Scientist: The surface this nanobody covers on Complexin-2 from Eubacterium is mostly helical, with nonpolar side chains lying among charged ones.

The target sequence is: MNKFITVYNIMLFVWHAVSEYKDRDISDDAVCEEMVRELNGICRAYPEEHEKSLVRTIATAIMEYIYEK

The starting binder is: QVQLQESGGGLVQAGGSLRLSCAASGGSVSRYVVGWFRQAPGKEREFVAASSSSGDSTYYADSVRGRFTISRDNAKNTVYLEMNSLKPEDTAVYYCAADWGIDGNPLSESFYRFWGQGTQVTVSS

Folding the sequences together gives this model.
């Protein structure tokens, strides 16, 4: 798969997964675990280690911005 | 950002016990994988133990398995490392560390984004 297409898809999947939680209370441990499980599900869809690393980096940066002061 | 502060270190005789605390502020510890690492003088920092955010998965270095226990008290926003049957080889600065845990290896120090400043544990023979 073309690397530009891969990056685009990873960004869309991560954005979609995080955005599903915008109106939910992730201070609730069960809700937070659900979101993290979904993000890990995206990682499992990519067999290459550098692709998994990209998913992790993007998701972590977004969550850090939204949920950490 | 979440900030981590270790406490509970000190001097203890071989065979003794200590409980280390990793108190979190600026964020909830319940959202993070938390790990404990240690660094002896002149050595590289090494993995000791880790707990998933739920506490359902725990990981231990072989050198501490059966002697150390990681646990959580989310009401106090704190993770603990109970150290029993201490040996002089356990002498080190102990650090707690945290990460969201989106993929990666919780045994690796590069997995963790947030780190405490460390607490000294000294085990005399």
């Amino acid at each position: 798969m073309n690397k530009f297409i891969t990056v685009y898809n990873i960004m869309l999947f991560v954005w979609h997964a995080v955005s599903e939680y915008k109106d939910r209370d992730i201070s609730d441990d069960a809700v937070c675990e659900e979101m993290v499980r979904e993000l890990n599900g995206i990682c499992r869809a990519y067999p290459e280690e550098h692709e998994k690393s990209l998913v992790r980096t993007i998701a972590t940066a977004i969550m850090e911005y939204i949920y950490e002061k | 950002q979440v900030q981590l502060q270790e406490s509970g270190g000190g001097l203890v005789q071989a065979g003794g016990s200590l409980r280390l605390s990793c108190a979190a502020s600026g964020g909830s510890v319940s959202r993070y994988v938390v790990g404990w690492f240690r660094q002896a003088p002149g050595k590289e920092r090494e993995f000791v133990a880790a707990s998933s955010s739920s506490g359902d998965s725990t990981y231990y270095a072989d050198s501490v398995r059966g002697r150390f226990t990681i646990s959580r008290d989310n009401a106090k926003n704190t993770v603990y490392l109970e150290m029993n049957s201490l040996k002089p080889e356990d002498t080190a600065v102990y650090y707690c560390a945290a990460d969201w845990g989106i993929d990666g290896n919780p045994l690796s120090e590069s997995f963790y984004r947030f780190w405490g400043q460390g607490t000294q544990v000294t085990v005399s023979s």

Colleague: All the structures and effects here come from a predictive model, so real binding may differ. Numbering runs sequentially along each chain, without an antibody scheme. Every substitution is in the binder, and each variant is compared with the incumbent, the best design so far.

Scientist: Does the I102→L variant bind the target more or less avidly than the starting design?

Colleague: Less avidly, by prediction. I102 in CDR3 rests against target L39, R56, A59 and M63, with a backbone hydrogen bond to R56. The variant cannot be placed reliably. Leucine is just as greasy but branches farther from the backbone, so shape probably matters here.

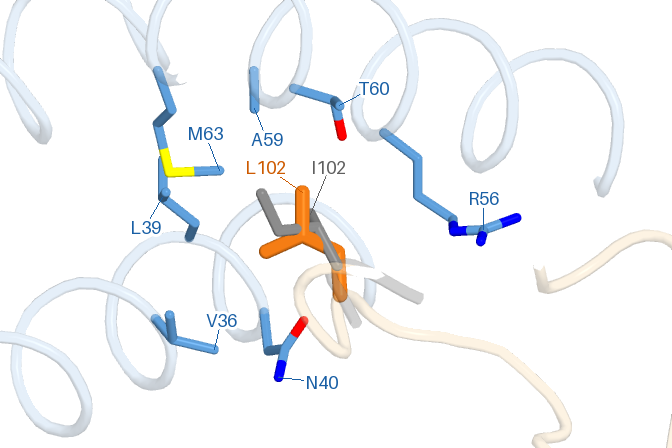
I102→L near target L39, R56, A59 and M63, with the old side chain gray, the new one orange and target residues blue. The close-ups each come from a single predicted structure, whose polar contacts are dashed; only those that persist from model to model count as bonds in the text.

Scientist: Does W100→R make it bind better?

Colleague: No, predicted binding is far worse. This CDR3 tryptophan lies against target M63, Y67 and E68 and hydrogen-bonds to E68. With arginine, no dependable complex emerges. A flexible, charged chain is presumably a poor replacement for a broad ring.

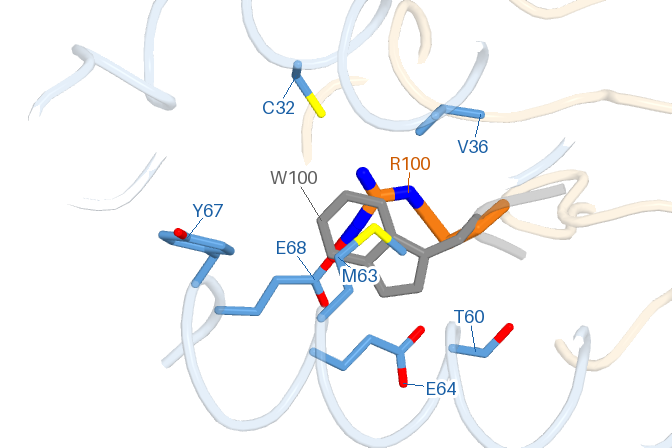
W100→R beside target M63, Y67 and E68.

Scientist: Evaluate the effect of D99→E + W100→I + F114→N on affinity.

Colleague: Predicted affinity decreases, and the binding geometry becomes uncertain. These CDR3 changes lengthen the acid that pairs with target R56, shrink the tryptophan and remove a ring touching target E68. Their individual costs cannot be separated.

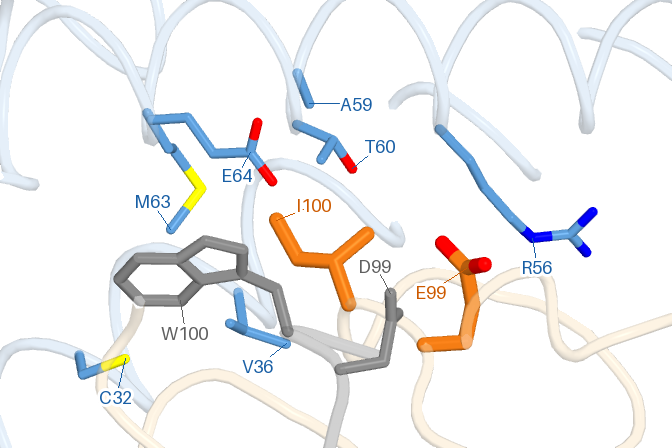
W100→I and D99→E, with target R56, M63 and E64.

Scientist: Is the R113→A variant a more or less avid binder?

Colleague: About equally avid in the model, so the starting design remains the incumbent. R113 in CDR3 touches target T60 and forms a salt bridge with E64, while alanine makes no lasting contact. Binder Y32, W100 and F114 pick up E64, perhaps compensating, although Q1 loses its hydrogen bonds to target E64 and K69, and S30 its bond to target D29.

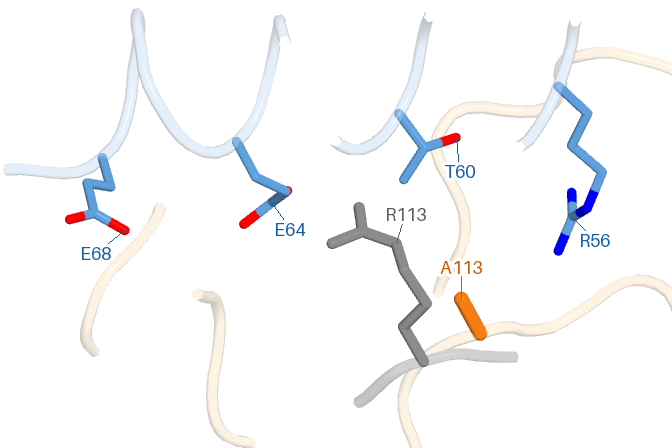
R113→A near target T60 and E64.

Scientist: Does S53→G + G101→D + D103→I improve binding?

Colleague: Yes, predicted binding goes up, and this becomes the incumbent. In CDR3, D103 sits against target C43, close to the like charge of E49. Isoleucine removes that charge and lies along target N40, C43 and R44, keeping the backbone bond to N40 but losing the one to R56. That plausibly helps, though no variant isolates it.

D101 keeps glycine's backbone bond to target N40, and position 53 in CDR2 loses a faint contact with target E33. Elsewhere, binder R31 gains a salt bridge with target D29, while Y32 loses its hydrogen bond to target E68.

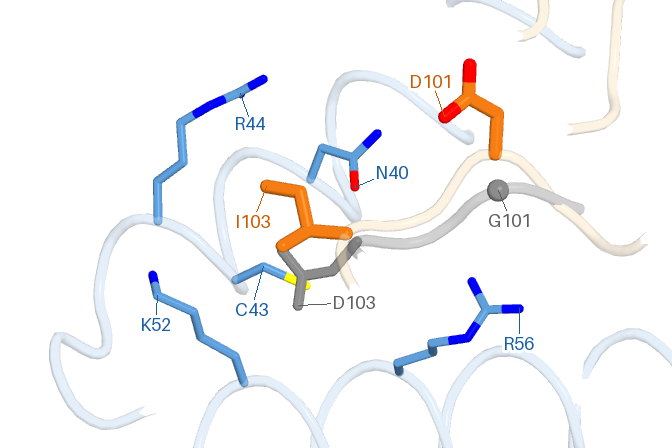
D103→I and G101→D, with target N40, C43 and R44.

Scientist: What does R113→S do to affinity?

Colleague: It has no discernible predicted effect, so the incumbent stays. R113 now forms salt bridges with target E64 and E68, whereas serine only grazes E64. Binder Y32 regains its hydrogen bond to E68, which may offset the loss.

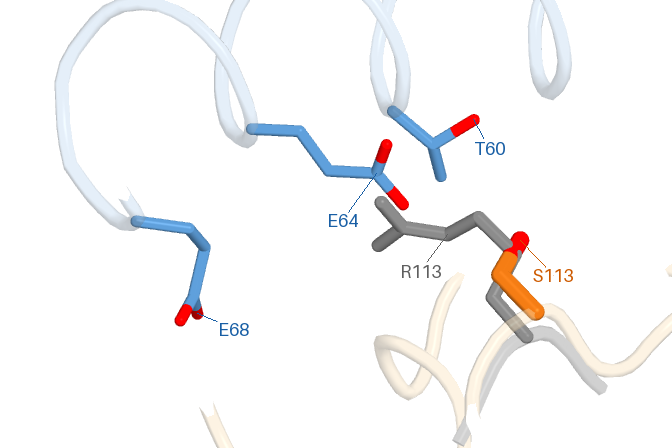
R113→S near target E64 and E68.

Scientist: Does I102→Q + F111→Q + F114→A bind more or less avidly?

Colleague: Much less avidly, the model suggests, with no trustworthy placement. In the incumbent's CDR3, I102 and F111 both lean on target R56 and bond to it through their backbones, while F114 brushes target E68. Losing so much nonpolar surface at once could explain it.

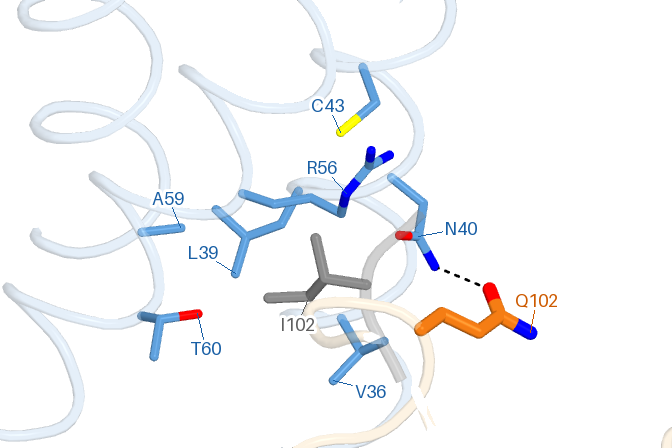
I102→Q among target V36, L39 and R56.

Scientist: Is binding any better with S30→T + W100→N + G104→R?

Colleague: No, it is expected to be far worse, and the complex is unresolved. S30 in CDR1 and G104 in CDR3 only skim target D29 and R56, respectively, but W100 covers target C32, V36, T60 and M63. Asparagine cannot span that patch, and the new arginine may repel R56, so either could contribute.

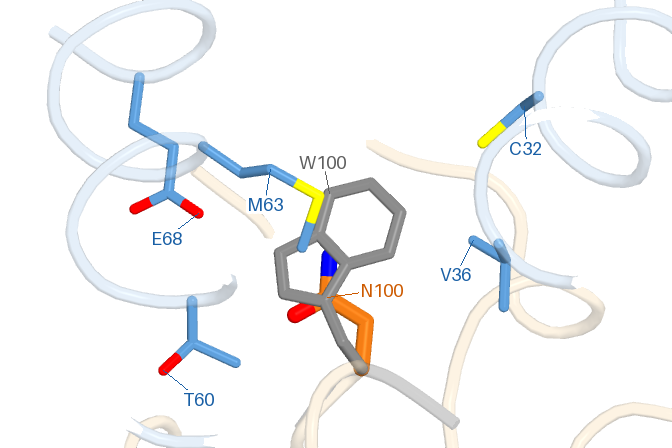
W100→N laid onto the earlier design's pose, with target C32, V36, T60 and M63.

Scientist: Evaluate S28→A + R31→P + F111→S for affinity.

Colleague: Computed affinity drops sharply, and no convincing arrangement remains. In CDR1, S28 has only slight contact with target D29, but R31 pairs with that acid, touches target C32 and hydrogen-bonds to the backbone of target I26 and S27. Proline cannot supply those polar interactions and restricts the loop. The ring against target R56 also disappears, so the cause is ambiguous.

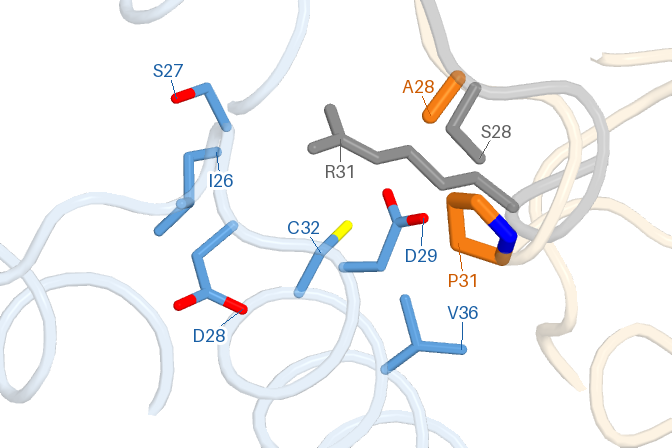
R31→P and S28→A, with target I26, S27, D29 and C32.

Scientist: How avidly does D101→H + I102→W + R113→K bind beside the incumbent?

Colleague: Far less avidly, according to the prediction, which cannot settle its position. D101 and I102 make backbone bonds to target N40 and R56, and bulky rings might push that stretch out of place. Lysine retains the charge that pairs with target E64 and E68, making it a less obvious suspect.

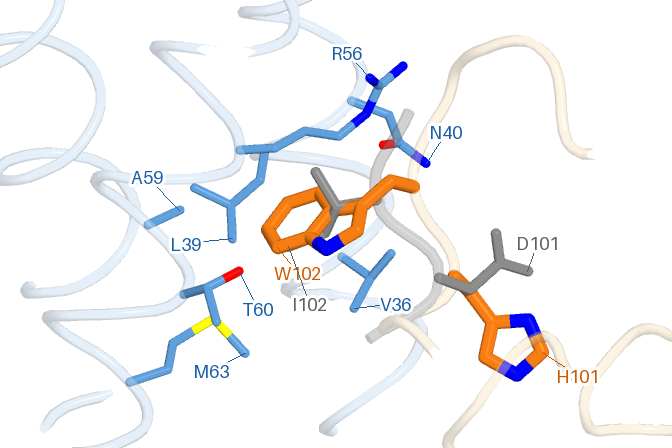
I102→W and D101→H, with target L39, N40 and R56.

Scientist: Does R31→G + I102→R + F111→W help binding?

Colleague: No, modelled binding is much worse, without a credible docking. Glycine removes the side chain reaching target S27, D29 and C32. Meanwhile, both residues leaning on target R56 grow, and one takes on a like charge. Any of these might be responsible.

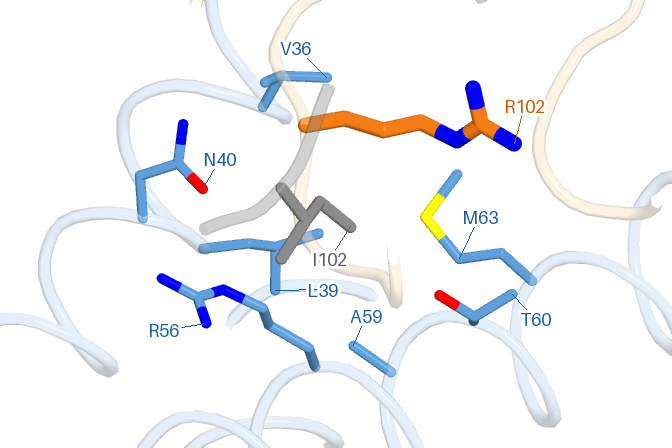
I102→R near target L39, R56 and M63.

Scientist: What is the effect of R113→A on the present incumbent's affinity?

Colleague: Predicted affinity increases, and the substitution is carried forward. The salt bridges to target E64 and E68 give way to a light touch on E64. Binder V2 gains a backbone bond to E68, and Y32 rests against and hydrogen-bonds to it. Binder R31 loses its bridge to target D29, and W100 its contact with target T60.

Removing arginine may let neighbors approach E68. Yet serine also restores the Y32 bond without a gain, and alanine is neutral in the starting design, so the benefit seems to depend on context.

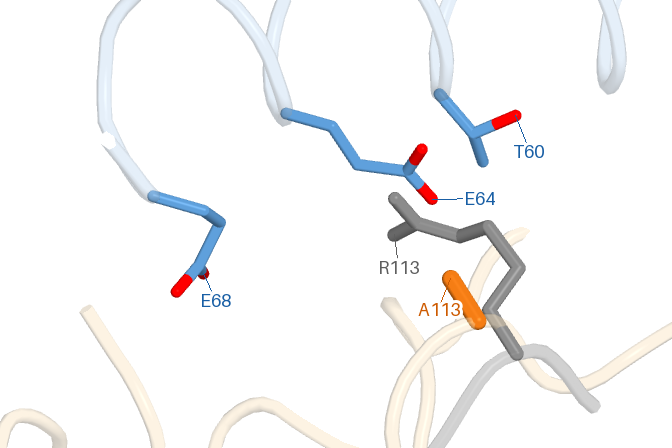
R113→A beside target T60, E64 and E68.

Scientist: Does S57→T + N105→D + L107→Y bind more or less avidly?

Colleague: More avidly in the prediction, making it the new incumbent. Neither position 57 in CDR2 nor 105 and 107 in CDR3 holds a persistent target contact, before or after. Binder R31 gains a salt bridge with target E68, and W100 gains contact with target M35 while no longer resting against E68. An indirect effect on loop shape is possible, but the contacts do not establish the cause.

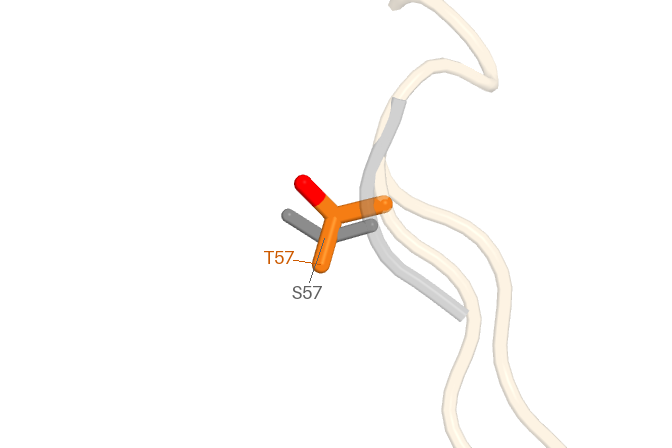
S57→T, with no target residue close enough to be drawn.

Scientist: Does F111→N give better binding?

Colleague: No, predicted binding is far worse, and the orientation is in doubt. F111 lies against target R56 and makes a backbone bond to it. Asparagine has the same backbone groups, so the ring probably matters, either by covering the arginine or by supporting CDR3.

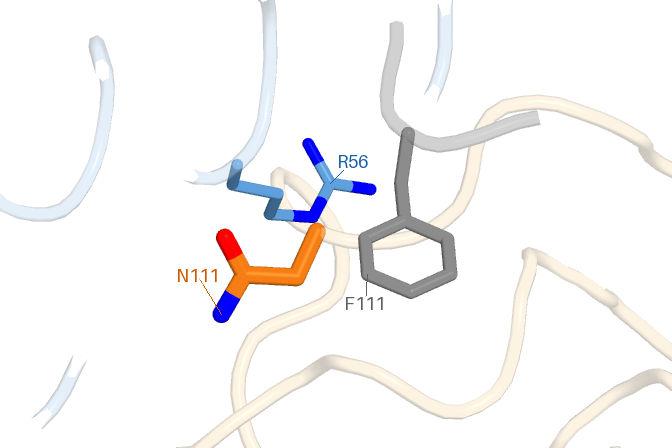
F111→N beside target R56.

Scientist: Evaluate the effect of S30→D + D99→S + F114→I.

Colleague: Expected affinity decreases greatly, with no reliable structure for the complex. S30 hydrogen-bonds to target D29, where aspartate would bring like charges together. Serine at 99 gives up the salt bridge to target R56, though it also removes a charge near E64. Isoleucine replaces a ring lying on target E64 and E68. No one change can be singled out.

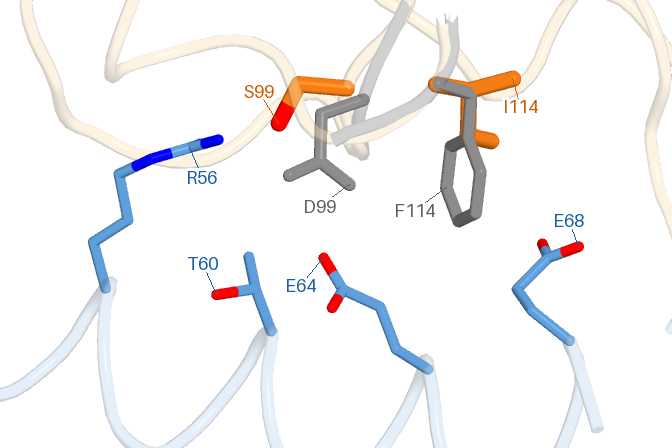
D99→S and F114→I laid onto the earlier design's pose, with target R56, E64 and E68.

Scientist: Is V29→L + I103→P + A113→R more or less avid?

Colleague: Much less avid, as modelled, and it cannot be positioned with confidence. Binder V29 in CDR1 has no regular target contact, and arginine at 113 undoes a favorable substitution. I103 lies along target N40, C43 and R44, with a backbone bond to N40. Proline lacks an amide hydrogen and constrains the backbone, which could disturb that fit, but it is not tested alone.

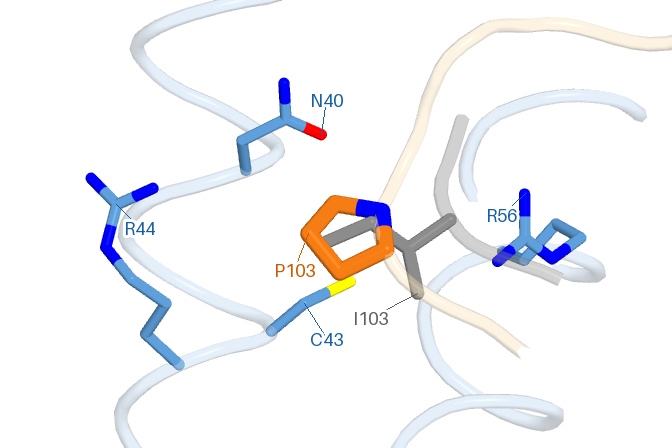
I103→P near target N40, C43 and R44.

Scientist: Does W100→F make it bind better?

Colleague: No, computed binding is far worse, and the placement is unreliable. W100 now spans target C32, M35, V36, M63 and Y67, with hydrogen bonds to E68 and, through its backbone, R56. Phenylalanine is smaller and lacks the ring NH, so aromatic character alone appears insufficient.

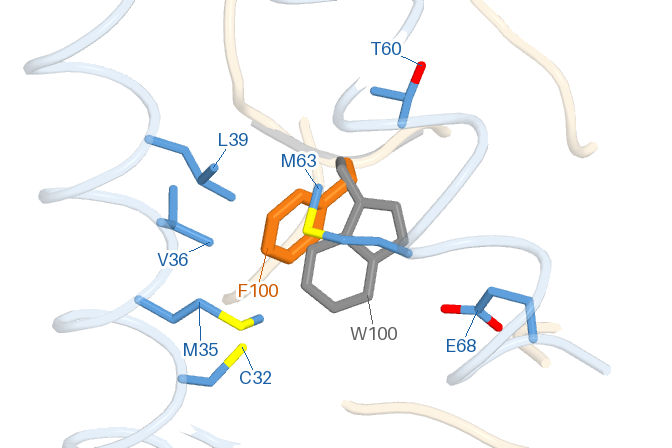
W100→F laid onto the earlier design's pose, with target C32, M35, V36, M63 and E68.

Scientist: Which design is best overall?

Colleague: The one carrying S53→G + S57→T + G101→D + D103→I + N105→D + L107→Y + R113→A. It is predicted to bind far better than the start, with a confidently modelled interface.

Its sequence is: QVQLQESGGGLVQAGGSLRLSCAASGGSVSRYVVGWFRQAPGKEREFVAASSGSGDTTYYADSVRGRFTISRDNAKNTVYLEMNSLKPEDTAVYYCAADWDIIGDPYSESFYAFWGQGTQVTVSS

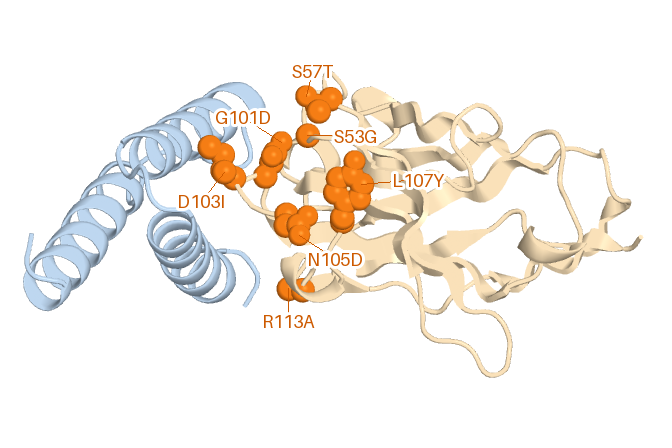
The whole final complex, with the target pale blue, the binder pale orange and the side chains that differ from the start as orange spheres.

Scientist: So what does this target want from a binder?

Colleague: The predictions favor an interface carried by CDR3. They favor tryptophan at 100 over target C32, M35, V36, M63 and Y67, isoleucine at 102 against target V36, L39 and M63, and phenylalanine at 111 beside target R56. Single substitutions at each fare worse, even conservative ones at 100 and 102.

With evidence only from combined changes, they also favor isoleucine over aspartate at 103, and keeping binder D99 for target R56, R31 and F114 near target E68, and S30 beside target D29. Alanine suits 113 in the improved background, despite the lost salt bridges. What they suggest avoiding is reshaping W100, I102 or F111 or making them polar and, more tentatively, putting proline in the contact loops or like charges near target D29, E49 and R56.